Student: How does the starting antibody Fv sit on its target, ribosomal protein eL38B from Schizosaccharomyces pombe?

Target: MPRQVTDIKLFLQLAHRGDATSARVKKNQNKAVKFKLRCSRYLYTLVVADAKKAEKLRQSLPPALTVTEVGKKA

Starting design: VH: QVQLVQSGAEVKKPGASVKVSCKAFGYTFTDSNIHWVRQAPGQGLEWVGWIYPGNGRTRYAQKFQGRVTMTRDTSISTAYMELSRLRSDDTAVYYCARQDLRRELFAFDYWGQGTMVTVSS VL: DIQMTQSPSSVSASVGDRVTIACQASQSRLLYLNWYQQRPGKAPQLLIYKDSILHSGVPSRFSGSGSGTDFTLTINSLQPEDFATYYCQQLVIYPYTFGGGTKLEIK

The two are predicted to dock like this:
């Protein structure tokens, strides 16, 4: 089930939960970066408008979390 | 009526191991992380680690890495913590505590009653 | 590791008093703070999570505040059942850590 999160702190806490298995990161055309975090019950979604904050968040994700960058690899 | 019920007190010699159980009631066992926290007599609280019952994934505080093993049996809604190579400073009450994963709750909302583990020669 | 330093370590107070307990984190990071109450011989119980949100069933005389590295728990108009030890906790950065506790005693 999808669930939107607007707080970066909350998203990081969710990423560290035992039921967090994977994350997907997509940079949109408008420079916003969308993060999706798979947990047992919900797919948590966070949109980060600031590219610098998005990069800090990406770098802060737990190393054990499988992170996939979705994008223009054509 | 969420409830966590722990196994009874244990007395152990240095060098032995202890395994404490924590049985969950009143909720779906795989909807929570189970954390283990200990408290030496007259002292504060110390986080030991967690297990996620849904897949058995664990995380341990570095201090306990190599001596602690957390497991679960989902068929009986029970989590276990085993601590090996016991020493006298492992004497403590060991609590299990629930973190509800159905919500964005980052706190322990229910605790077991505690299991006293005494390590003495 | 993030160390959580509570002050005072103990406080004596009377029923009806207002008490403030401080908790300081050793680093300013993406912290949300929890508070637990532990009565003698009992397991801890959740009072406050996410800095200031009262857990279900917690009386409104309890309040939490703070941000960054400095957090407080305030108890207005102490009741006899409030005499206990209070612990702050961060559950953000491994290892998860508790403050050393503040014992609230009857004067």

Tutor: The structures and binding effects are a prediction model's presumably reasonable guesses, not measurements. Numbering is sequential along each chain; binder residues carry VH or VL, and unlabelled residues are the target's.

VH Trp50, VH Tyr52, VH Arg57 and VH Leu101 hold the loop from Arg17 to Ala20, while VH Glu104 reaches Arg3 and Tyr44. VL lies along the helix bearing Lys9, Gln13 and His16. This design is our first reference, meaning the best so far.

Student: What about VH Y52F+R57K+L101G? VH Tyr52 rests on Gly18 and Asp19, VH Arg57 hydrogen-bonds to Ala20's backbone, and VH Leu101 lies against Arg17 and Asp19.

Tutor: Predicted binding is far weaker, with no reliable pose to inspect. Glycine may loosen the binder's loop, but the edits cannot be separated.

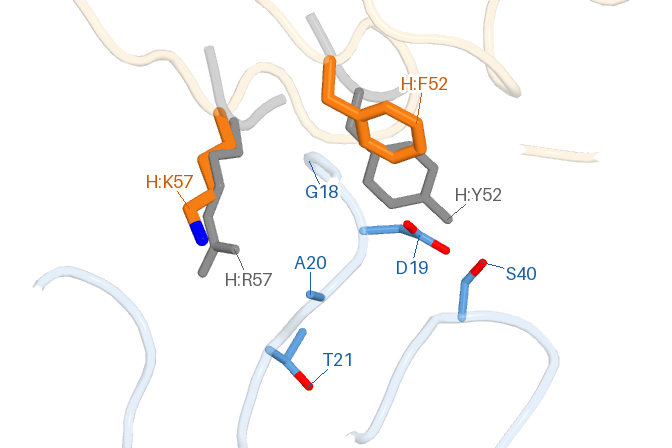
VH Y52F+R57K near Gly18, Asp19 and Ala20, with old side chains gray, new ones orange and target residues blue. In every panel, a dashed line is a polar contact in that particular model; only those that persist from model to model count as bonds in the text.

Student: And VH N33T + VL Y32F? VH Asn33 grazes the Arg17 loop; VL Tyr32 hydrogen-bonds to Asp7 and touches Lys9 and Gln13.

Tutor: This round is predicted to be neutral, so the reference stays. VL Phe32 keeps the packing without the hydrogen bond; new contacts elsewhere, including VH Tyr52 against Ser40, may compensate.

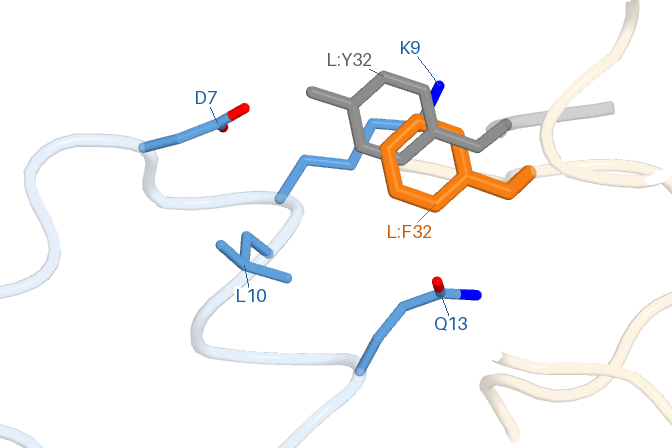
VL Y32F beside Asp7, Lys9 and Gln13.

Student: Next is VH R103F+F106P. VH Arg103 bonds to Arg17 through its own backbone, and VH Phe106 covers Leu10, Gln13, Leu14 and Arg17.

Tutor: The pair is predicted to stabilize the complex and becomes the reference. The backbone bond survives, and VH Pro106 touches only Gln13. Salt bridges appear from VH Asp31 to Arg41 and VL Asp51 to Lys9. Perhaps a reshaped loop seats both chains better.

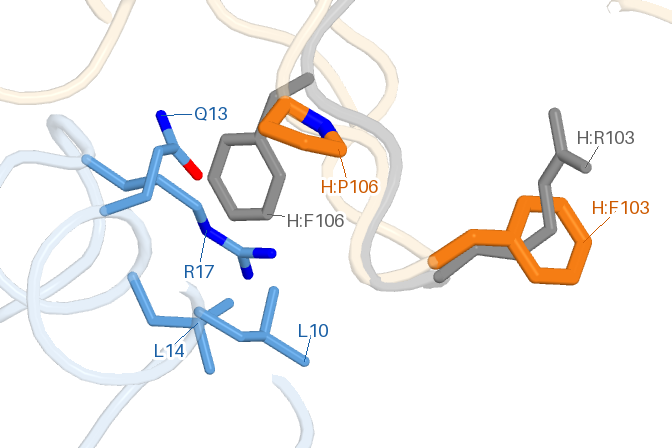
VH R103F+F106P with Leu10, Gln13, Leu14 and Arg17.

Student: What of VH Y52L + VL Y96T? The first tyrosine sits on Gly18 and Asp19; the second brushes Gln13 and His16.

Tutor: It comes out behind in the prediction. VH Leu52 keeps only Asp19, VL Thr96 makes no lasting contact, and VL Tyr94 loses its bond to His16's backbone. The smaller side chains probably fill these spaces less well.

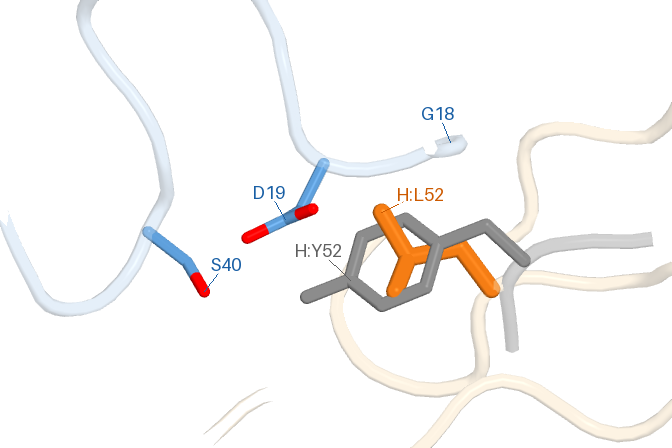
VH Y52L near Gly18, Asp19 and Ser40.

Student: And VH L105E + VL Y96F? That changes the same VL tyrosine, plus a leucine without stable target contact.

Tutor: Predicted binding is slightly stronger, and both edits are kept. VL Phe96 now leans on His16, while VH Glu105 remains unengaged. A ring without the hydroxyl may fit better there, though neither edit is isolated.

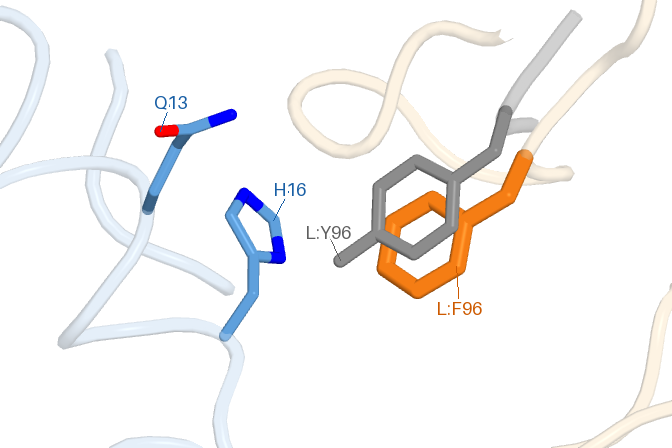
VL Y96F beside Gln13 and His16.

Student: How about VL L91T+V92N+I93K? VL Leu91 skims Gln13 and His16, VL Val92 contacts Leu12, Gln13 and His16, and VL Ile93 has no regular partner.

Tutor: These come out slightly ahead in the prediction and join the reference. VL Thr91's backbone bonds to Gln13, but VL Asn92 only grazes the helix, VL Lys93 stays free, and the Lys9 salt bridge goes. The contacts don't clearly explain the gain.

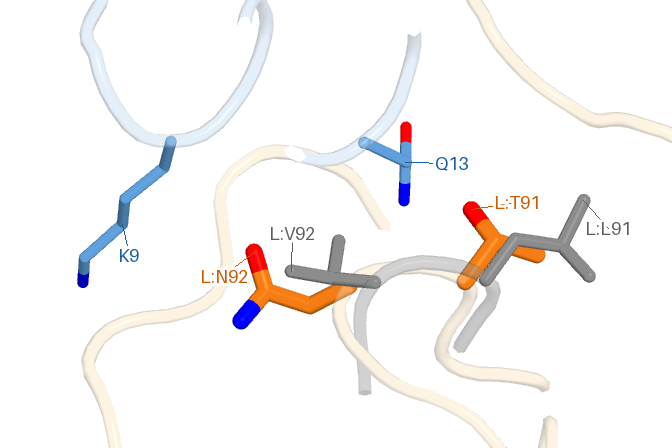
VL L91T+V92N near Lys9 and Gln13, with the old binder laid onto the new pose.

Student: Then VH Q99D + VL R29D? The old residues lightly touch Arg17 and Lys9, respectively.

Tutor: The combination is predicted to be strongly deleterious. VL Asp29's backbone bonds to Lys9, but VH Asp99 finds no partner, and VH Glu104 stops packing against Arg3 and Tyr44. The added charge may disturb the long VH loop.

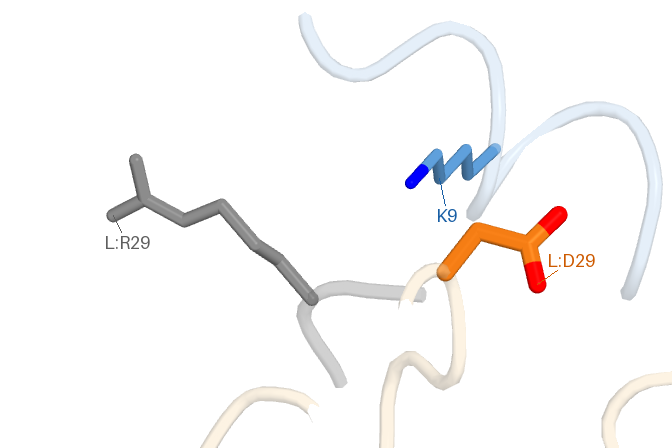
VL R29D beside Lys9.

Student: What about VH L101E + VL R29W? The leucine lies on Arg17 and Asp19; the arginine skims Lys9.

Tutor: It falls far behind in the prediction, and no dependable pose emerges. Repulsion between glutamate and Asp19 is plausible, but the bulky tryptophan could also contribute.

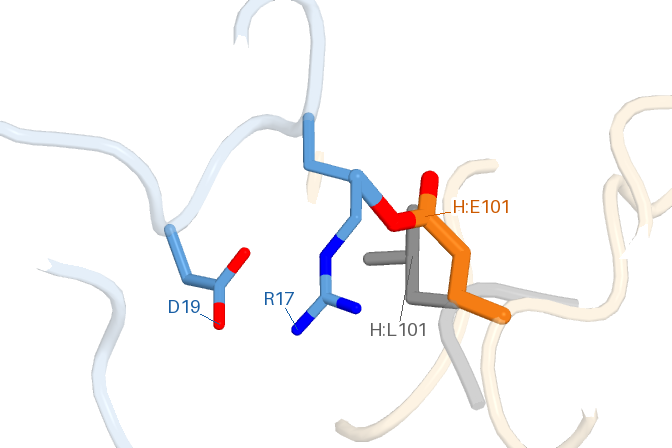
VH L101E near Arg17 and Asp19, with the old binder overlaid on the new pose.

Student: And VH W50N+P106Y? VH Trp50 rests against Arg17 and Gly18, and VH Pro106 against Gln13.

Tutor: Predicted binding is about unchanged, so neither is kept. VH Asn50 lets go of the target, while VH Tyr106 reaches Arg17 and bonds to Gln13's backbone. Loss and gain may cancel.

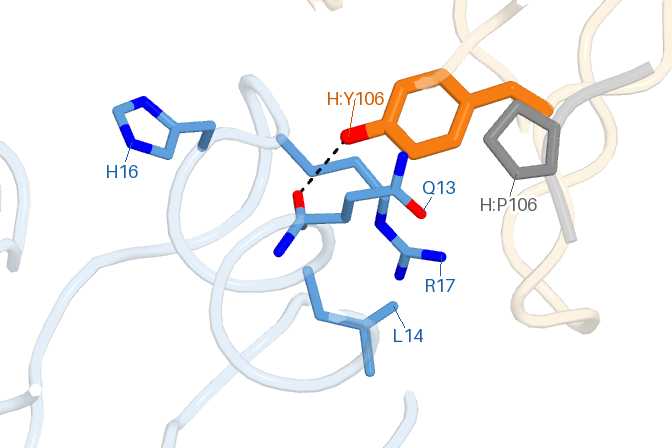
VH P106Y with Gln13, Leu14, His16 and Arg17.

Student: What does VH R57K+L101G do? VH Arg57 touches Gly18 and bonds to Ala20's backbone; VH Leu101 still covers Arg17 and Asp19.

Tutor: It is predicted to destabilize the complex greatly, leaving the pose uncertain. This happens with VH Tyr52 intact, suggesting that one or both replaced residues anchor the target loop.

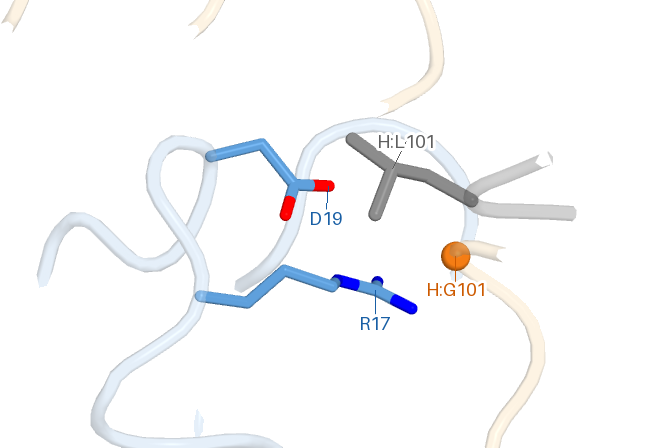
VH L101G near Arg17 and Asp19.

Student: Next comes VL N92V+K93Q. The asparagine brushes Lys9 and Gln13, and the lysine holds nothing steadily.

Tutor: The prediction is about level, and the reference stands. VL Val92 regains Leu12, Gln13 and His16, and VL Gln93 grazes His16. The Lys9 salt bridge returns, perhaps offset by VH Glu104 losing its packing against Arg3.

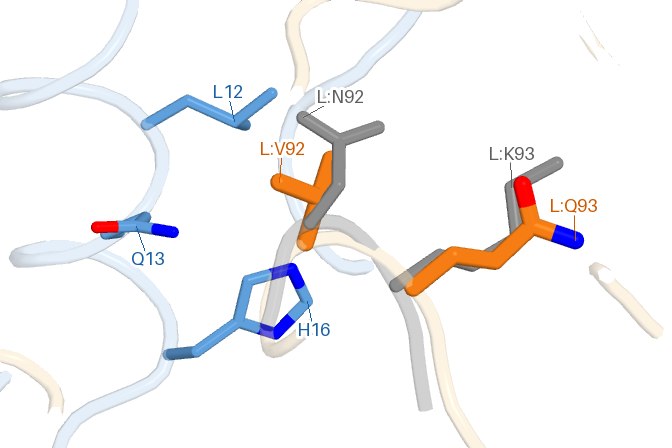
VL N92V+K93Q near Leu12, Gln13 and His16, with the old binder overlaid on the new pose.

Student: And VH F103R + VL N92V? That replaces the same asparagine, plus the phenylalanine whose backbone bonds to Arg17.

Tutor: They are predicted to be neutral and are not retained. VL Val92 meets Leu12 and His16, and VH Arg103 preserves the bond. That VH position seems to work through its backbone, tolerating either side chain.

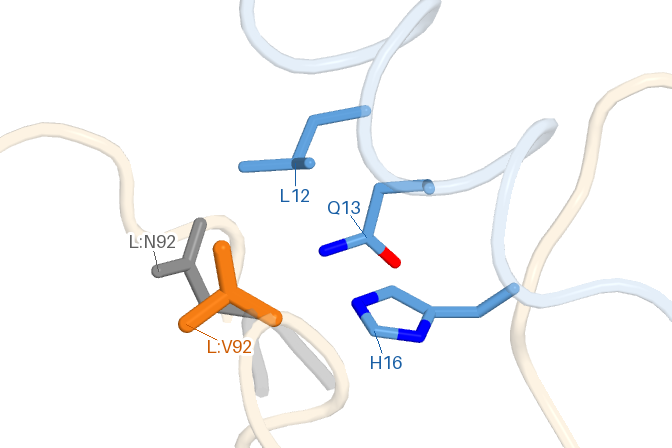
VL N92V near Leu12, Gln13 and His16, with the old binder laid onto the new pose.

Student: What about VH N33T + VL R29D? The old residues make glancing contact with Gly18 and Lys9, respectively.

Tutor: Predicted binding is stronger, giving a new reference. VH Thr33 skims Gly18 and Asp19, and VL Asp29 forms a salt bridge with Lys56. An acid plausibly suits this lysine-bearing surface. Both edits appeared earlier without benefit, so their companions and background seem to matter.

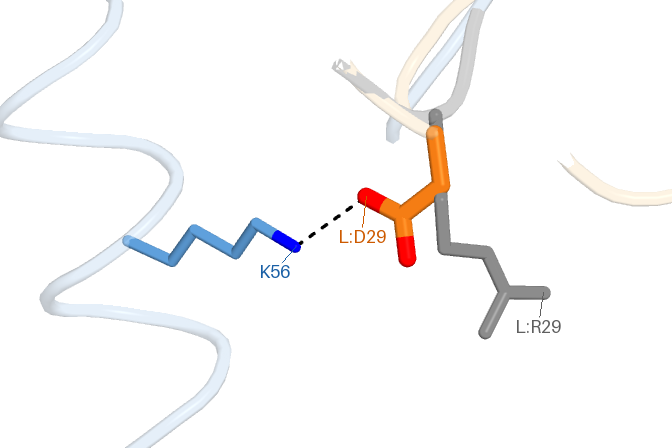
VL R29D beside Lys56, with the old binder overlaid on the new pose.

Student: And VL K50S alone? That lysine just reaches Asp7, Leu10 and Gln13.

Tutor: Predicted binding hardly moves, so the reference stays. VL Ser50 has no lasting contact, and bonds elsewhere come and go. The lysine probably contributes little.

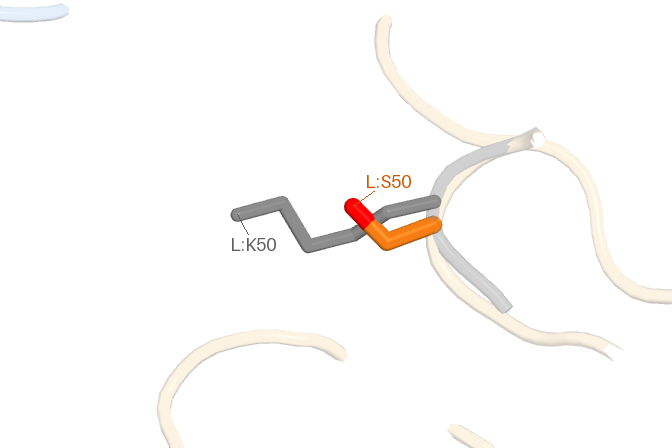
VL K50S, with the old binder laid onto the new pose and no target residue close enough to draw.

Student: How does VH L101D + VL N92W fare? The leucine covers Arg17 and Asp19; the asparagine now hydrogen-bonds with Lys9, Gln13 and His16.

Tutor: Predicted binding is much weaker. VH Asp101 gains a salt bridge to Arg17 but sits near the negative Asp19. VL Trp92 reaches Leu12 and Ser60 while giving up the Lys9 and Gln13 bonds. Repulsion and lost hydrogen bonds may outweigh the gains.

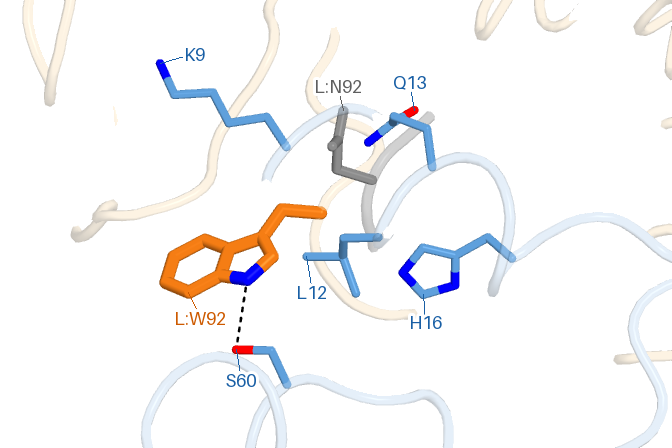
VL N92W among Lys9, Leu12, Gln13, His16 and Ser60.

Student: What about VL K93H, where the lysine now grazes His16?

Tutor: This edit is predicted to be beneficial and is carried forward. VL His93 lightly touches Leu12, His16 and Ser60. Such faint contacts explain little, though shedding positive charge near a basic target may help.

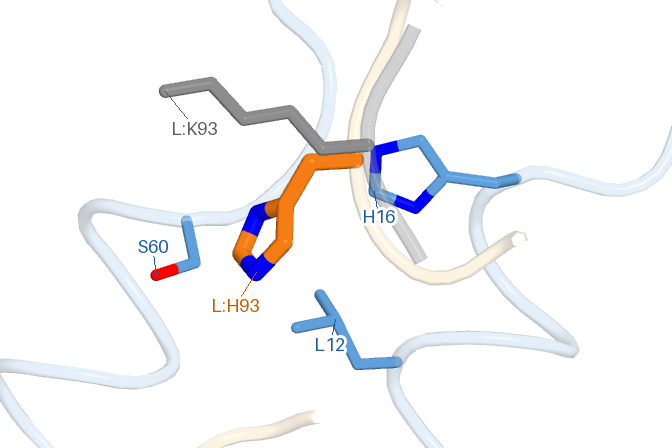
VL K93H near Leu12, His16 and Ser60.

Student: And VH E104L+P106F? VH Glu104 pairs with Arg3, hydrogen-bonds to Tyr44 and lies against Leu10 and Leu14; VH Pro106 touches Gln13.

Tutor: The pair is predicted to destabilize the complex. VH Leu104 keeps hydrophobic packing but loses the polar bonds. VH Phe106 adds Leu14 and Arg17, yet the pose shifts and the Lys56 bridge breaks. Extra packing apparently cannot replace those charge pairs.

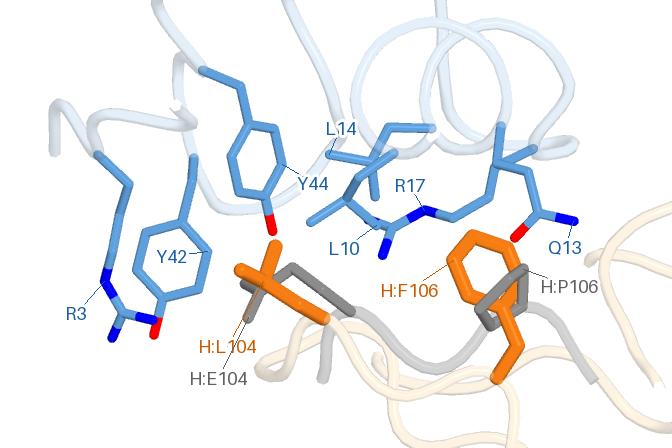
VH E104L+P106F with Arg3, Leu10, Gln13, Leu14, Arg17 and Tyr44.

Student: What of VH L101G+E104L, changing that same glutamate and the leucine on Arg17 and Asp19?

Tutor: It comes out behind in the prediction. VH Gly101 scarcely reaches Arg17, VH Leu104 retains only Leu10, and VH Phe103 loses its backbone bond. Either edit could loosen the loop's grip.

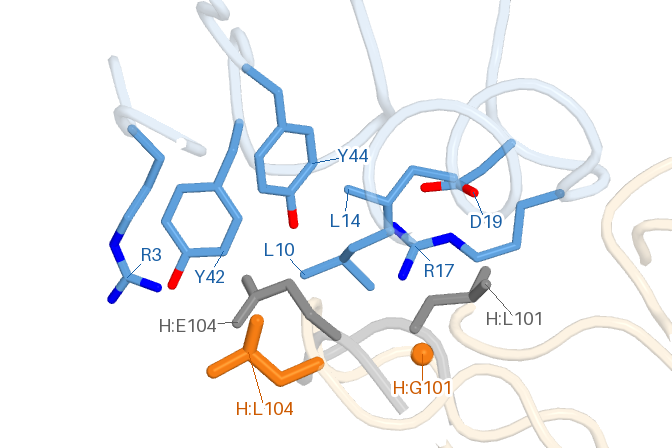
VH L101G+E104L with Arg3, Leu10, Arg17, Asp19 and Tyr44.

Student: And VH R57Q? The arginine hydrogen-bonds to Ala20's backbone.

Tutor: Predicted binding is weaker. VH Gln57 loses that bond and merely brushes Gly18, probably because it lacks arginine's reach.

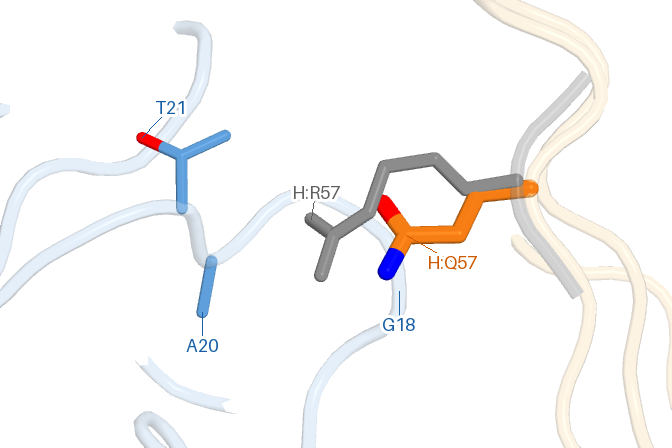
VH R57Q near Gly18, Ala20 and Thr21.

Student: Which design is best overall?

Tutor: The reference that gained VL His93, which comes out far ahead of the start in the prediction, with a confidently modelled interface. It carries VH N33T+R103F+L105E+F106P and VL R29D+L91T+V92N+I93H+Y96F.

Final design: VH: QVQLVQSGAEVKKPGASVKVSCKAFGYTFTDSTIHWVRQAPGQGLEWVGWIYPGNGRTRYAQKFQGRVTMTRDTSISTAYMELSRLRSDDTAVYYCARQDLRFEEPAFDYWGQGTMVTVSS VL: DIQMTQSPSSVSASVGDRVTIACQASQSDLLYLNWYQQRPGKAPQLLIYKDSILHSGVPSRFSGSGSGTDFTLTINSLQPEDFATYYCQQTNHYPFTFGGGTKLEIK

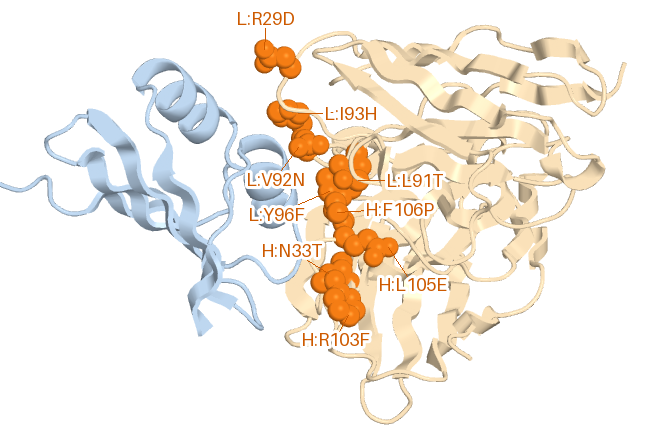
The final complex, with the target pale blue, the binder pale orange and side chains differing from the start as orange spheres.

Student: So what does this target want from a binder?

Tutor: Around the Arg17 loop, the predictions favor a long hydrogen-bond donor at VH Arg57, an aromatic ring at VH Tyr52 and uncharged bulk at VH Leu101. They favor acids facing basic residues: VH Glu104 at Arg3, VH Asp31 at Arg41 and VL Asp29 at Lys56. Along the helix, they favor rings at VL Tyr32, VL Tyr94 and VL Phe96, small polar side chains at VL Thr91 and VL Asn92, and VL His93 over lysine.

They disfavor glycine or acids replacing VH Leu101, leucine replacing VH Glu104, and shortening VH Arg57. Only the preferences for VH Arg57 and VL His93 rest on single edits; the rest are inferred from combined edits and modelled contacts.